The target is a bacterial Roadblock/LC7 domain-containing protein.

Target (residues written without a prefix): MKLHPEAEAFCREKLGGLIDRCEGAYGAILSTIDGNELTAATQRELPTSRIAAMSSSLVALGETMAREARQQACKFVIVENSDGYAVTMRITPRLVLTSFAGKQANLGMLLSSSRATADVIASSVKTS

Starting antibody Fv (heavy chain H: and light chain L:, each numbered sequentially): VH: EVQLQQSGAELVRPGASVKLSCTASGFDDKNVYLHWVKQRPEQGLEWIGRINPANGFKRYAPKFQDKATITADTSSNTAYLQLSSLTSEDTAVYYCTRSDYTKLNLPYYWGQGTTLTVSS VL: DIQMTQTTSSLSASLGDRVTISCRASQDISDEVNWYQQKPDGTVKLLIYYASKLHSGVPSRFSGSGSGTDYSLTISNLEQEDIATYFCQQSFSSPATFGGGTKLEIK

A model of the two together, with the target as the first chain:
């Protein structure tokens, strides 16, 4: 799957908005469930193609765990690290959003901003 | 062919306000950040702040939050820096710079600079 | 805020010399350091980003190195056009911050 240039620019704009609104956020990546990077907005050097592949695996495992634990839908996969957070979520049947923030970031703000961004992209990409 | 064209030199009195401009041309994409950077004589460079023209979101260095106002007009591809309550400390060259969404803290393209002189 | 320190404010060297300009960050910035050249006319250009990556169109006599908190810019085979002030800058976190600059003169 590839985004049309206009859709890619729109999605990248929304990823930039996530970084703008969430203090401490330094990366946001839109990818396919198959692990292919579509577009990204970053403050730091990130291996965005490799992260896209890892995000696909994280979503698959999170969804499997939710089913096995009878917890219905998986909303987020959260990785809390020594120096920050990574949040991955499926936003459509085909699309995944992954965001990164530093240790000083508010995790609640990262989650809510990521969900808001995901919802905008999901509604707009389907109509394009 | 790409340019960041800044407005001309300004001579202003203490206590006044000034508005500097920076017009972008020849750039193909709209996923950008515009920044302002201050340089006093014999001083290093100081980042003032940036604006995302697409959504109007602004971020300022703490030192400049009460001094500077950054705005943008997407219809004219122009960013503005307004400085208020001018003092001799505001005498400097002001640069407009551009980064993109892949390295938003990397101002890789710079305008020619605008000299501001604050003198009685 | 991350402070960037260039302890050498000016430097004199001869044509053909190898010159190294140092920069230290107040914390680990994971190679997120960039180097700029400011010519005497005020023109500013990016030279090096991500500690060691050469920006497009920059001569290969410029190189960057370092890690953690300590970084440097090296100019090999110094030329007359290299008369400039050199600044480091961190892109690790907001606000972006610059070193105080190192002015390079040819003797």
């Amino acid at each position: 799957m590839k985004l049309h240039p206009e859709a890619e620019a729109f999605c990248r704009e929304k990823l930039g908005g996530l970084i703008d609104r969430c203090e401490g956020a330094y990366g946001a990546i839109l990818s396919t469930i198959d692990g292919n990077e579509l577009t990204a907005a970053t403050q730091r050097e990130l291996p965005t193609s490799r992260i896209a592949a890892m995000s696909s695996s994280l979503v698959a495992l999170g969804e499997t765990m939710a089913r096995e634990a009878r917890q219905q839908a998986c909303k987020f996969v959260i990785v809390e690290n020594s120096d920050g957070y990574a949040v991955t979520m499926r936003i459509t049947p085909r699309l995944v959003l992954t965001s990164f923030a530093g240790k000083q970031a508010n995790l609640g703000m990262l989650l809510s901003s990521s969900r808001a961004t995901a919802d905008v992209i999901a509604s707009s990409v389907k109509t394009s | 062919e790409v340019q960041l064209q800044q407005s001309g030199a300004e001579l202003v009195r203490p206590g006044a306000s000034v508005k500097l401009s920076c017009t972008a041309s020849g750039f193909d994409d709209k996923n950008v950040y515009l920044h302002w950077v201050k340089q006093r004589p014999e001083q290093g460079l100081e980042w003032i702040g940036r604006i995302n023209p697409a959504n109007g979101f602004k971020r300022y260095a703490p030192k400049f939050q009460d001094k500077a106002t950054i705005t943008a007009d997407t219809s004219s591809n122009t960013a503005y820096l307004q400085l208020s309550s001018l003092t001799s400390e505001d005498t400097a060259v002001y640069y407009c710079t551009r980064s993109d969404y892949t390295k938003l803290n990397l101002p890789y393209y710079w305008g020619q600079g605008t000299t501001l002189t604050v003198s009685s | 805020d991350i402070q960037m320190t260039q302890t050498t404010s000016s430097l004199s060297a001869s044509l053909g010399d190898r010159v190294t300009i140092s920069c230290r960050a107040s914390q680990d910035i994971s190679d997120e350091v960039n180097w700029y050249q400011q010519k005497p006319d005020g023109t500013v250009k990016l030279l090096i980003y991500y500690a060691s990556k050469l920006h497009s169109g920059v001569p290969s006599r410029f190189s960057g190195s370092g890690s953690g908190t300590d970084y440097s810019l090296t100019i090999s085979n110094l030329e007359q056009e290299d008369i400039a002030t050199y600044f480091c800058q961190q892109s690790f976190s907001s606000p972006a911050t610059f070193g105080g600059g190192t002015k390079l003169e040819i003797k």

All structures and binding outcomes here are computed predictions, with no affinity measurements behind them.

## Round 1

What does H:N31S + H:F57Y + L:E32N + L:F92Y do to the starting design?

Predicted binding is about the same, so the start remains the template. In CDR-H1, the shorter H:S31 gives up hydrogen bonds to A9 and R12, while H:Y57 in CDR-H2 extends its packing from D20 to R21. L:N32 keeps its hydrogen bond to the E45 backbone, and L:Y92 still lies against R44. Gains and losses may cancel.

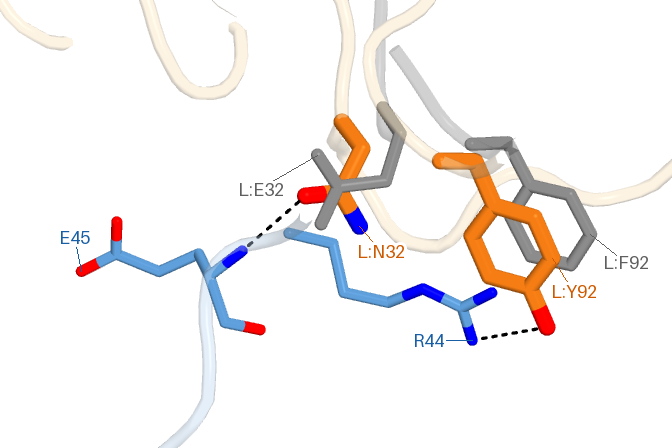
L:F92Y and L:E32N beside R44 and E45, with old side chains gray, new ones orange and target residues blue. These views use one predicted model apiece and draw its polar contacts as dashes; the text counts only contacts that most of the models share.

## Round 2

How does H:N52Q + H:Y101N + L:K53H + L:S94K fare?

It is predicted to weaken binding, and the template stays. Target D20 loses hydrogen bonds from H:N52, H:Y33 and H:N55. In CDR-H3, H:N101 no longer covers E13 and G16 as the ring did, and L:H53 drops the salt bridge to E45. New bonds, including those from L:K94 to the I19 and D20 backbone, apparently fail to compensate.

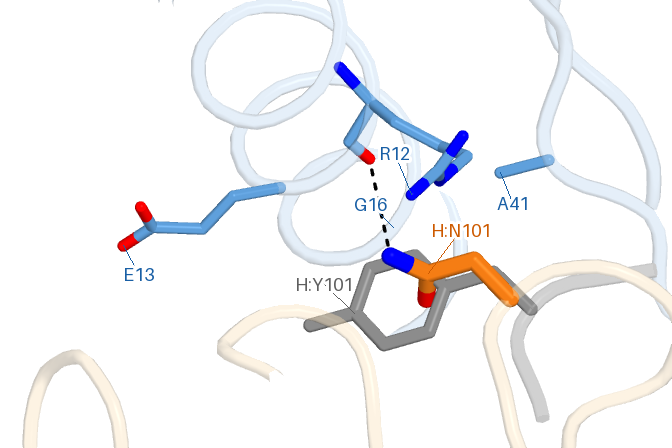
H:Y101N with R12, E13, G16 and A41.

## Round 3

What follows from H:Y33F + L:F92Y?

The pair is predicted to bind far more weakly and is dropped, with no reliable complex modelled. Since L:F92Y appeared in round 1 without net harm, suspicion falls on H:Y33F in CDR-H1. The tyrosine hydrogen-bonds to D20 and the G16 backbone, and phenylalanine lacks its hydroxyl.

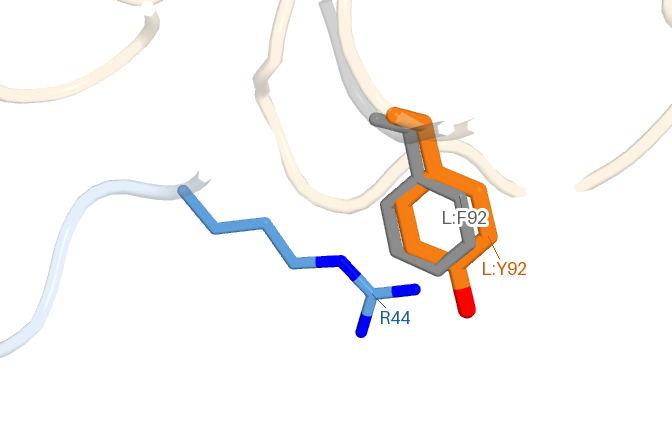
L:F92Y near R44, laid onto the template's pose.

## Round 4

What is the effect of H:A54S + H:N55E in CDR-H2?

These mutations are predicted to strengthen binding, and the variant becomes the template. H:S54 turns a nonpolar contact with E13 into a hydrogen bond. H:E55 trades a hydrogen bond to D20 for salt bridges with K14 and R21 on the same helix, which plausibly outweigh its closeness to acidic E13. Nearby, H:R50 gains a salt bridge to D20.

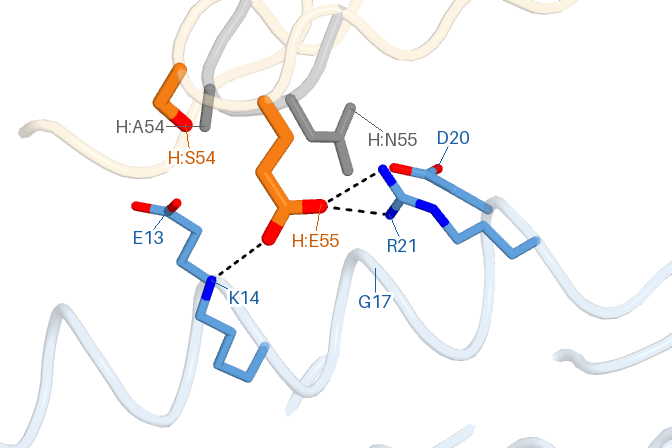
H:N55E and H:A54S facing E13, K14, G17, D20 and R21.

## Round 5

Where does H:R59L + H:Y101F + L:F92Y + L:S94E lead?

Binding is predicted to weaken sharply, so the template stands. No dependable structure emerges, leaving the cause uncertain. Leucine cannot reproduce the hydrogen bond from H:R59 to the D20 backbone, and H:F101 removes a hydroxyl from a ring lying between the target's helix and strand.

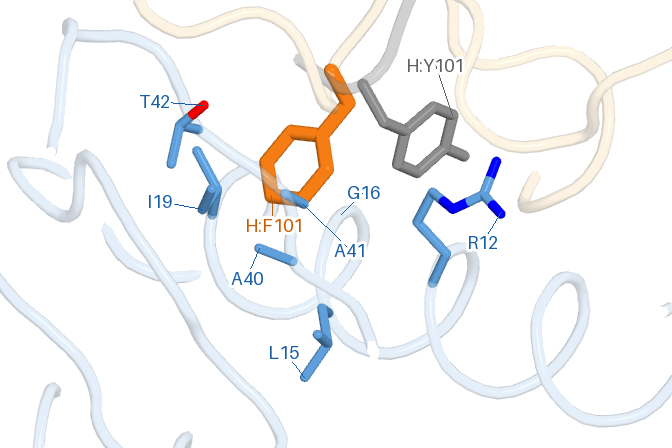
H:Y101F laid onto the template's pose, near R12, G16, A41 and T42.

## Round 6

What happens with H:T102S + H:L104I + L:S30R?

This variant is predicted to bind more tightly and takes over as the template. In CDR-H3, H:S102 and H:I104 preserve the backbone hydrogen bonds to strand residue T42, and isoleucine adds Q43 to its packing against I19 and T42. In CDR-L1, L:R30 reaches D83 for a salt bridge where serine had no lasting contact. Either addition could contribute.

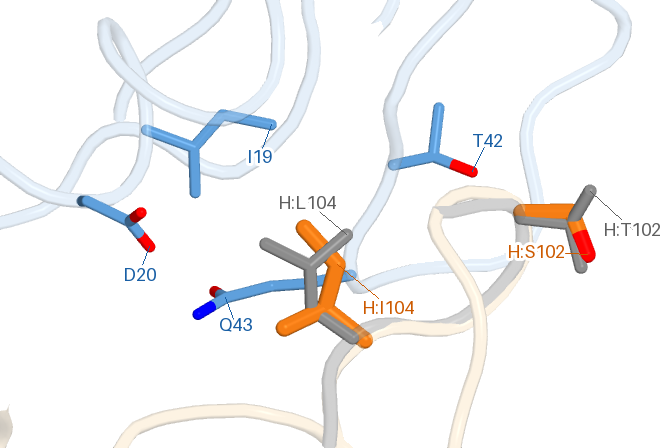
H:L104I and H:T102S with I19, D20, T42 and Q43.

## Round 7

How does the template respond to H:Y33M + H:S54D + H:I104P + L:E32N?

The set is predicted to weaken binding greatly and is discarded. Without a trustworthy model, chemistry offers only suspects. Methionine lacks the hydroxyl that bonds to D20, H:D54 would put an acid beside E13, and proline has no backbone NH for pairing with a strand.

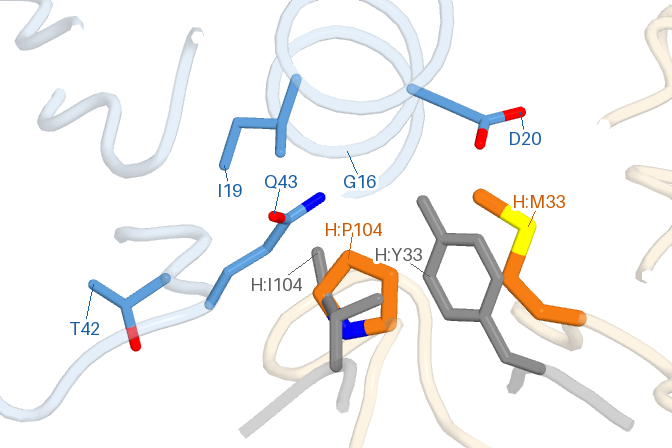
H:I104P and H:Y33M with G16, I19, D20, T42 and Q43.

## Round 8

What does H:N52L + H:S54N + H:K103T bring?

It is predicted to bind much more weakly, leaving the template in place. H:L52 rests against G16 but cannot hydrogen-bond to D20. H:T103 keeps the backbone pairing with T42 yet has no charge for the E45 salt bridge. These two losses seem likelier causes than H:N54, which sits against E13.

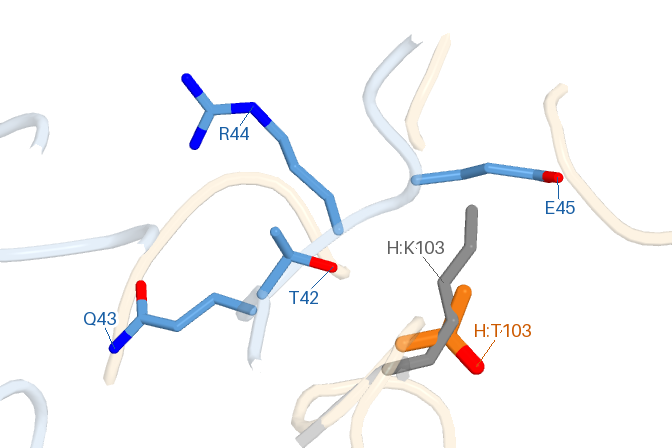
H:K103T alongside T42, Q43, R44 and E45.

## Round 9

What comes of H:Y101F + H:I104L + L:Y50A?

The combination is predicted to weaken binding considerably and is not kept. The contacts explain little: H:F101 has the same partners, H:L104 restores the starting residue, and L:A50 in CDR-L2 still touches E45. The missing hydroxyl at H:101, the smaller surface at L:50 or the loss of H:N52's bond to D20 may matter.

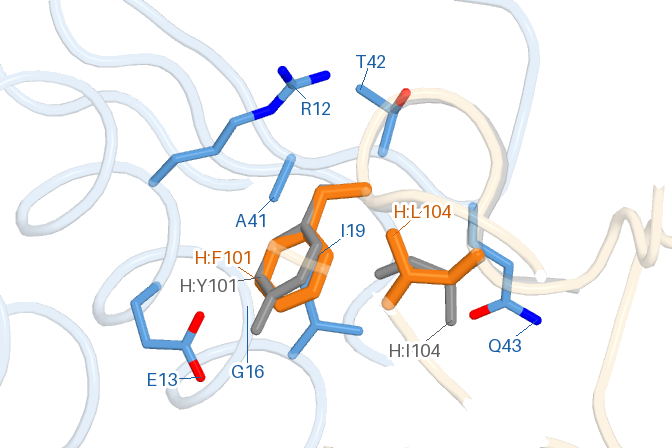
H:Y101F and H:I104L among R12, G16, I19, A41 and T42.

## Round 10

How does H:R59K + H:S102G + L:Y50I compare?

It is predicted to bind more weakly, so the template holds. H:K59 keeps the positive charge but loses arginine's hydrogen bond to the D20 backbone, only grazing E23. H:G102 and L:I50 retain their contacts with T42 and E45, though glycine might loosen the loop.

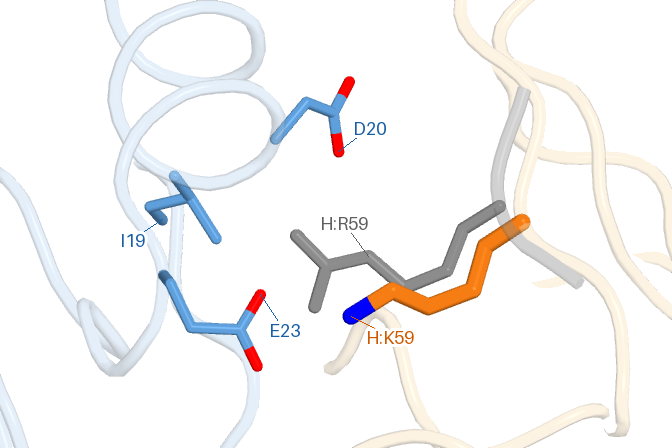
H:R59K near I19, D20 and E23.

## Round 11

What results from H:N52G + L:K53N?

The two are predicted to weaken binding severely, and neither is retained. Glycine has no side chain to bond to D20, and neutral L:N53 loses the salt bridge to E45. H:E55 also parts from K14. As in rounds 2 and 8, both acidic sites lose a partner, so their contributions cannot be separated.

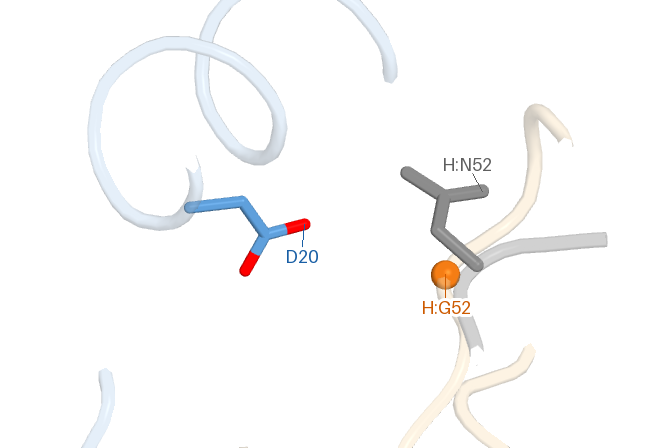
H:N52G next to D20.

## Round 12

What does L:S91R + L:F92R do in CDR-L3?

It is predicted to weaken binding, and the template is unchanged. L:R91 finds no stable partner. L:R92 gains a salt bridge to D83, but replaces a ring lying against R44 with a positive charge that probably repels it. The bridges from H:R50 to D20 and H:K103 to E45 also disappear.

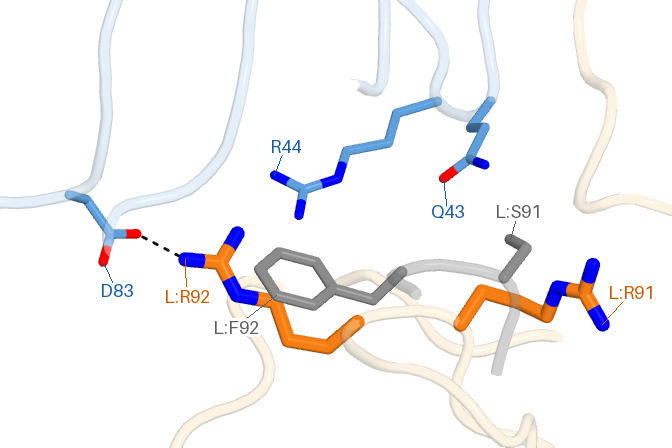
L:F92R and L:S91R with Q43, R44 and D83.

## Round 13

What is the outcome of H:R50W + H:S102T + H:N105S?

The variant is predicted to bind far more weakly and is set aside, with no credible complex to inspect. H:T102 worked in earlier templates, making the others likelier causes. Bulky, neutral tryptophan cannot form the H:R50 salt bridge to D20, and H:S105 may fall short of Q43.

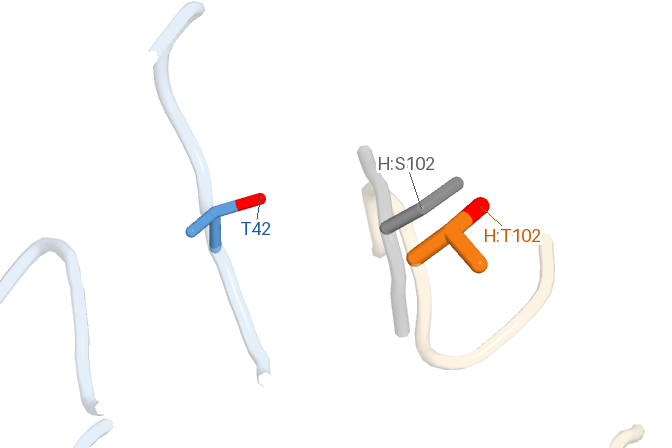
H:S102T beside T42, laid onto the template's pose.

## Round 14

How does H:E55L + H:F57Y + H:Y101S turn out?

Binding is predicted to weaken drastically, so the template stays. The modelled placement is unreliable, but leucine cannot form salt bridges with K14 and R21, and serine is too small to replace a ring spanning R12, E13, G16 and A41. H:F57Y, tolerated in round 1, is less suspect.

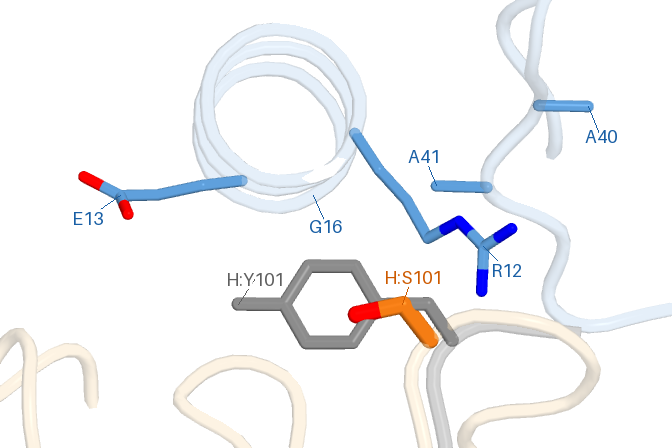
H:Y101S with R12, E13, G16, A40 and A41.

## Round 15

What changes with H:K30R + H:N31H + H:V32F + L:E32N?

The set is predicted to strengthen binding and becomes the template. In CDR-H1, H:R30 forms a salt bridge with E13 that lysine did not. H:H31 loses a hydrogen bond to R12 but keeps the one to the A9 backbone, and its ring lies across A9, R12 and E13. This wider hold on the helix may explain the gain. H:F32 makes no persistent target contact, while L:N32 stays against R44 but loses the bond to E45.

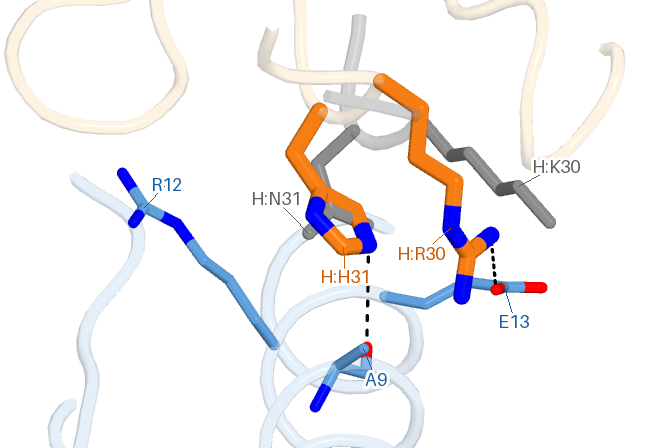
H:N31H and H:K30R facing A9, R12 and E13.

## Round 16

What does H:F57Y + H:S102G + H:I104F + L:S94L produce?

It is predicted to bind much more weakly and is not adopted. H:Y57 adds contact with G17, and L:L94 stays clear of the target. H:G102 and H:F104 lose their backbone bonds to T42, and the R21 and E45 salt bridges from H:E55 and H:K103 vanish. Glycine kept its bond in round 10, suggesting that phenylalanine is too bulky for the space beside I19.

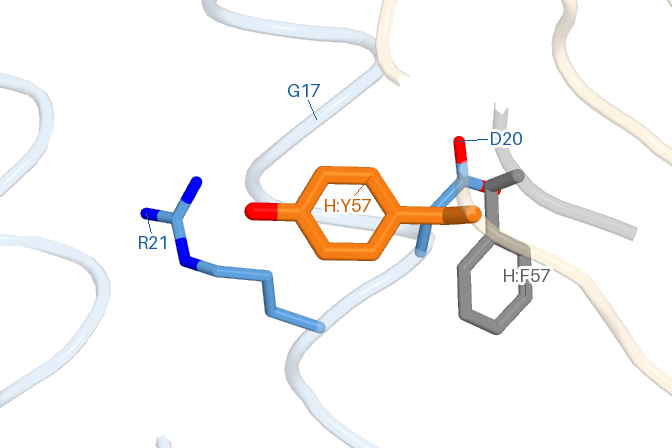
H:F57Y with G17, D20 and R21.

## What the target wants

The best design is the round 15 template, which combines the mutations of rounds 4, 6 and 15 and is predicted to bind far more tightly than the start.

Final sequence: VH: EVQLQQSGAELVRPGASVKLSCTASGFDDRHFYLHWVKQRPEQGLEWIGRINPSEGFKRYAPKFQDKATITADTSSNTAYLQLSSLTSEDTAVYYCTRSDYSKINLPYYWGQGTTLTVSS VL: DIQMTQTTSSLSASLGDRVTISCRASQDIRDNVNWYQQKPDGTVKLLIYYASKLHSGVPSRFSGSGSGTDYSLTISNLEQEDIATYFCQQSFSSPATFGGGTKLEIK

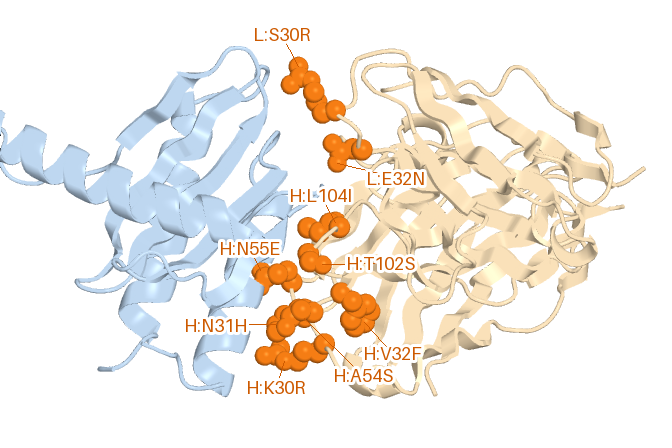
The final complex, with the target pale blue, the binder pale orange and side chains that differ from the start as orange spheres.

Because mutations came in groups, individual preferences are inferences. On the helix, the predictions favor hydrogen-bond donors around D20 (H:Y33, H:N52 and H:R59), an acid at H:55 between K14 and R21, and arginine at H:30 for E13, with rings at H:31 and H:57.

Along the strand, they favor CDR-H3 backbone pairing with T42, tyrosine at H:101 and a branched aliphatic side chain at H:104. In the target's loops, they favor positive charges for E45 (H:K103 and L:K53) and D83 (L:R30), plus aromatic rings at L:50 against E45 and L:92 against R44.

They argue against stripping donors from D20, neutralizing the partners of E45, replacing H:Y101, putting proline or a large ring at H:104, and placing a positive charge against R44.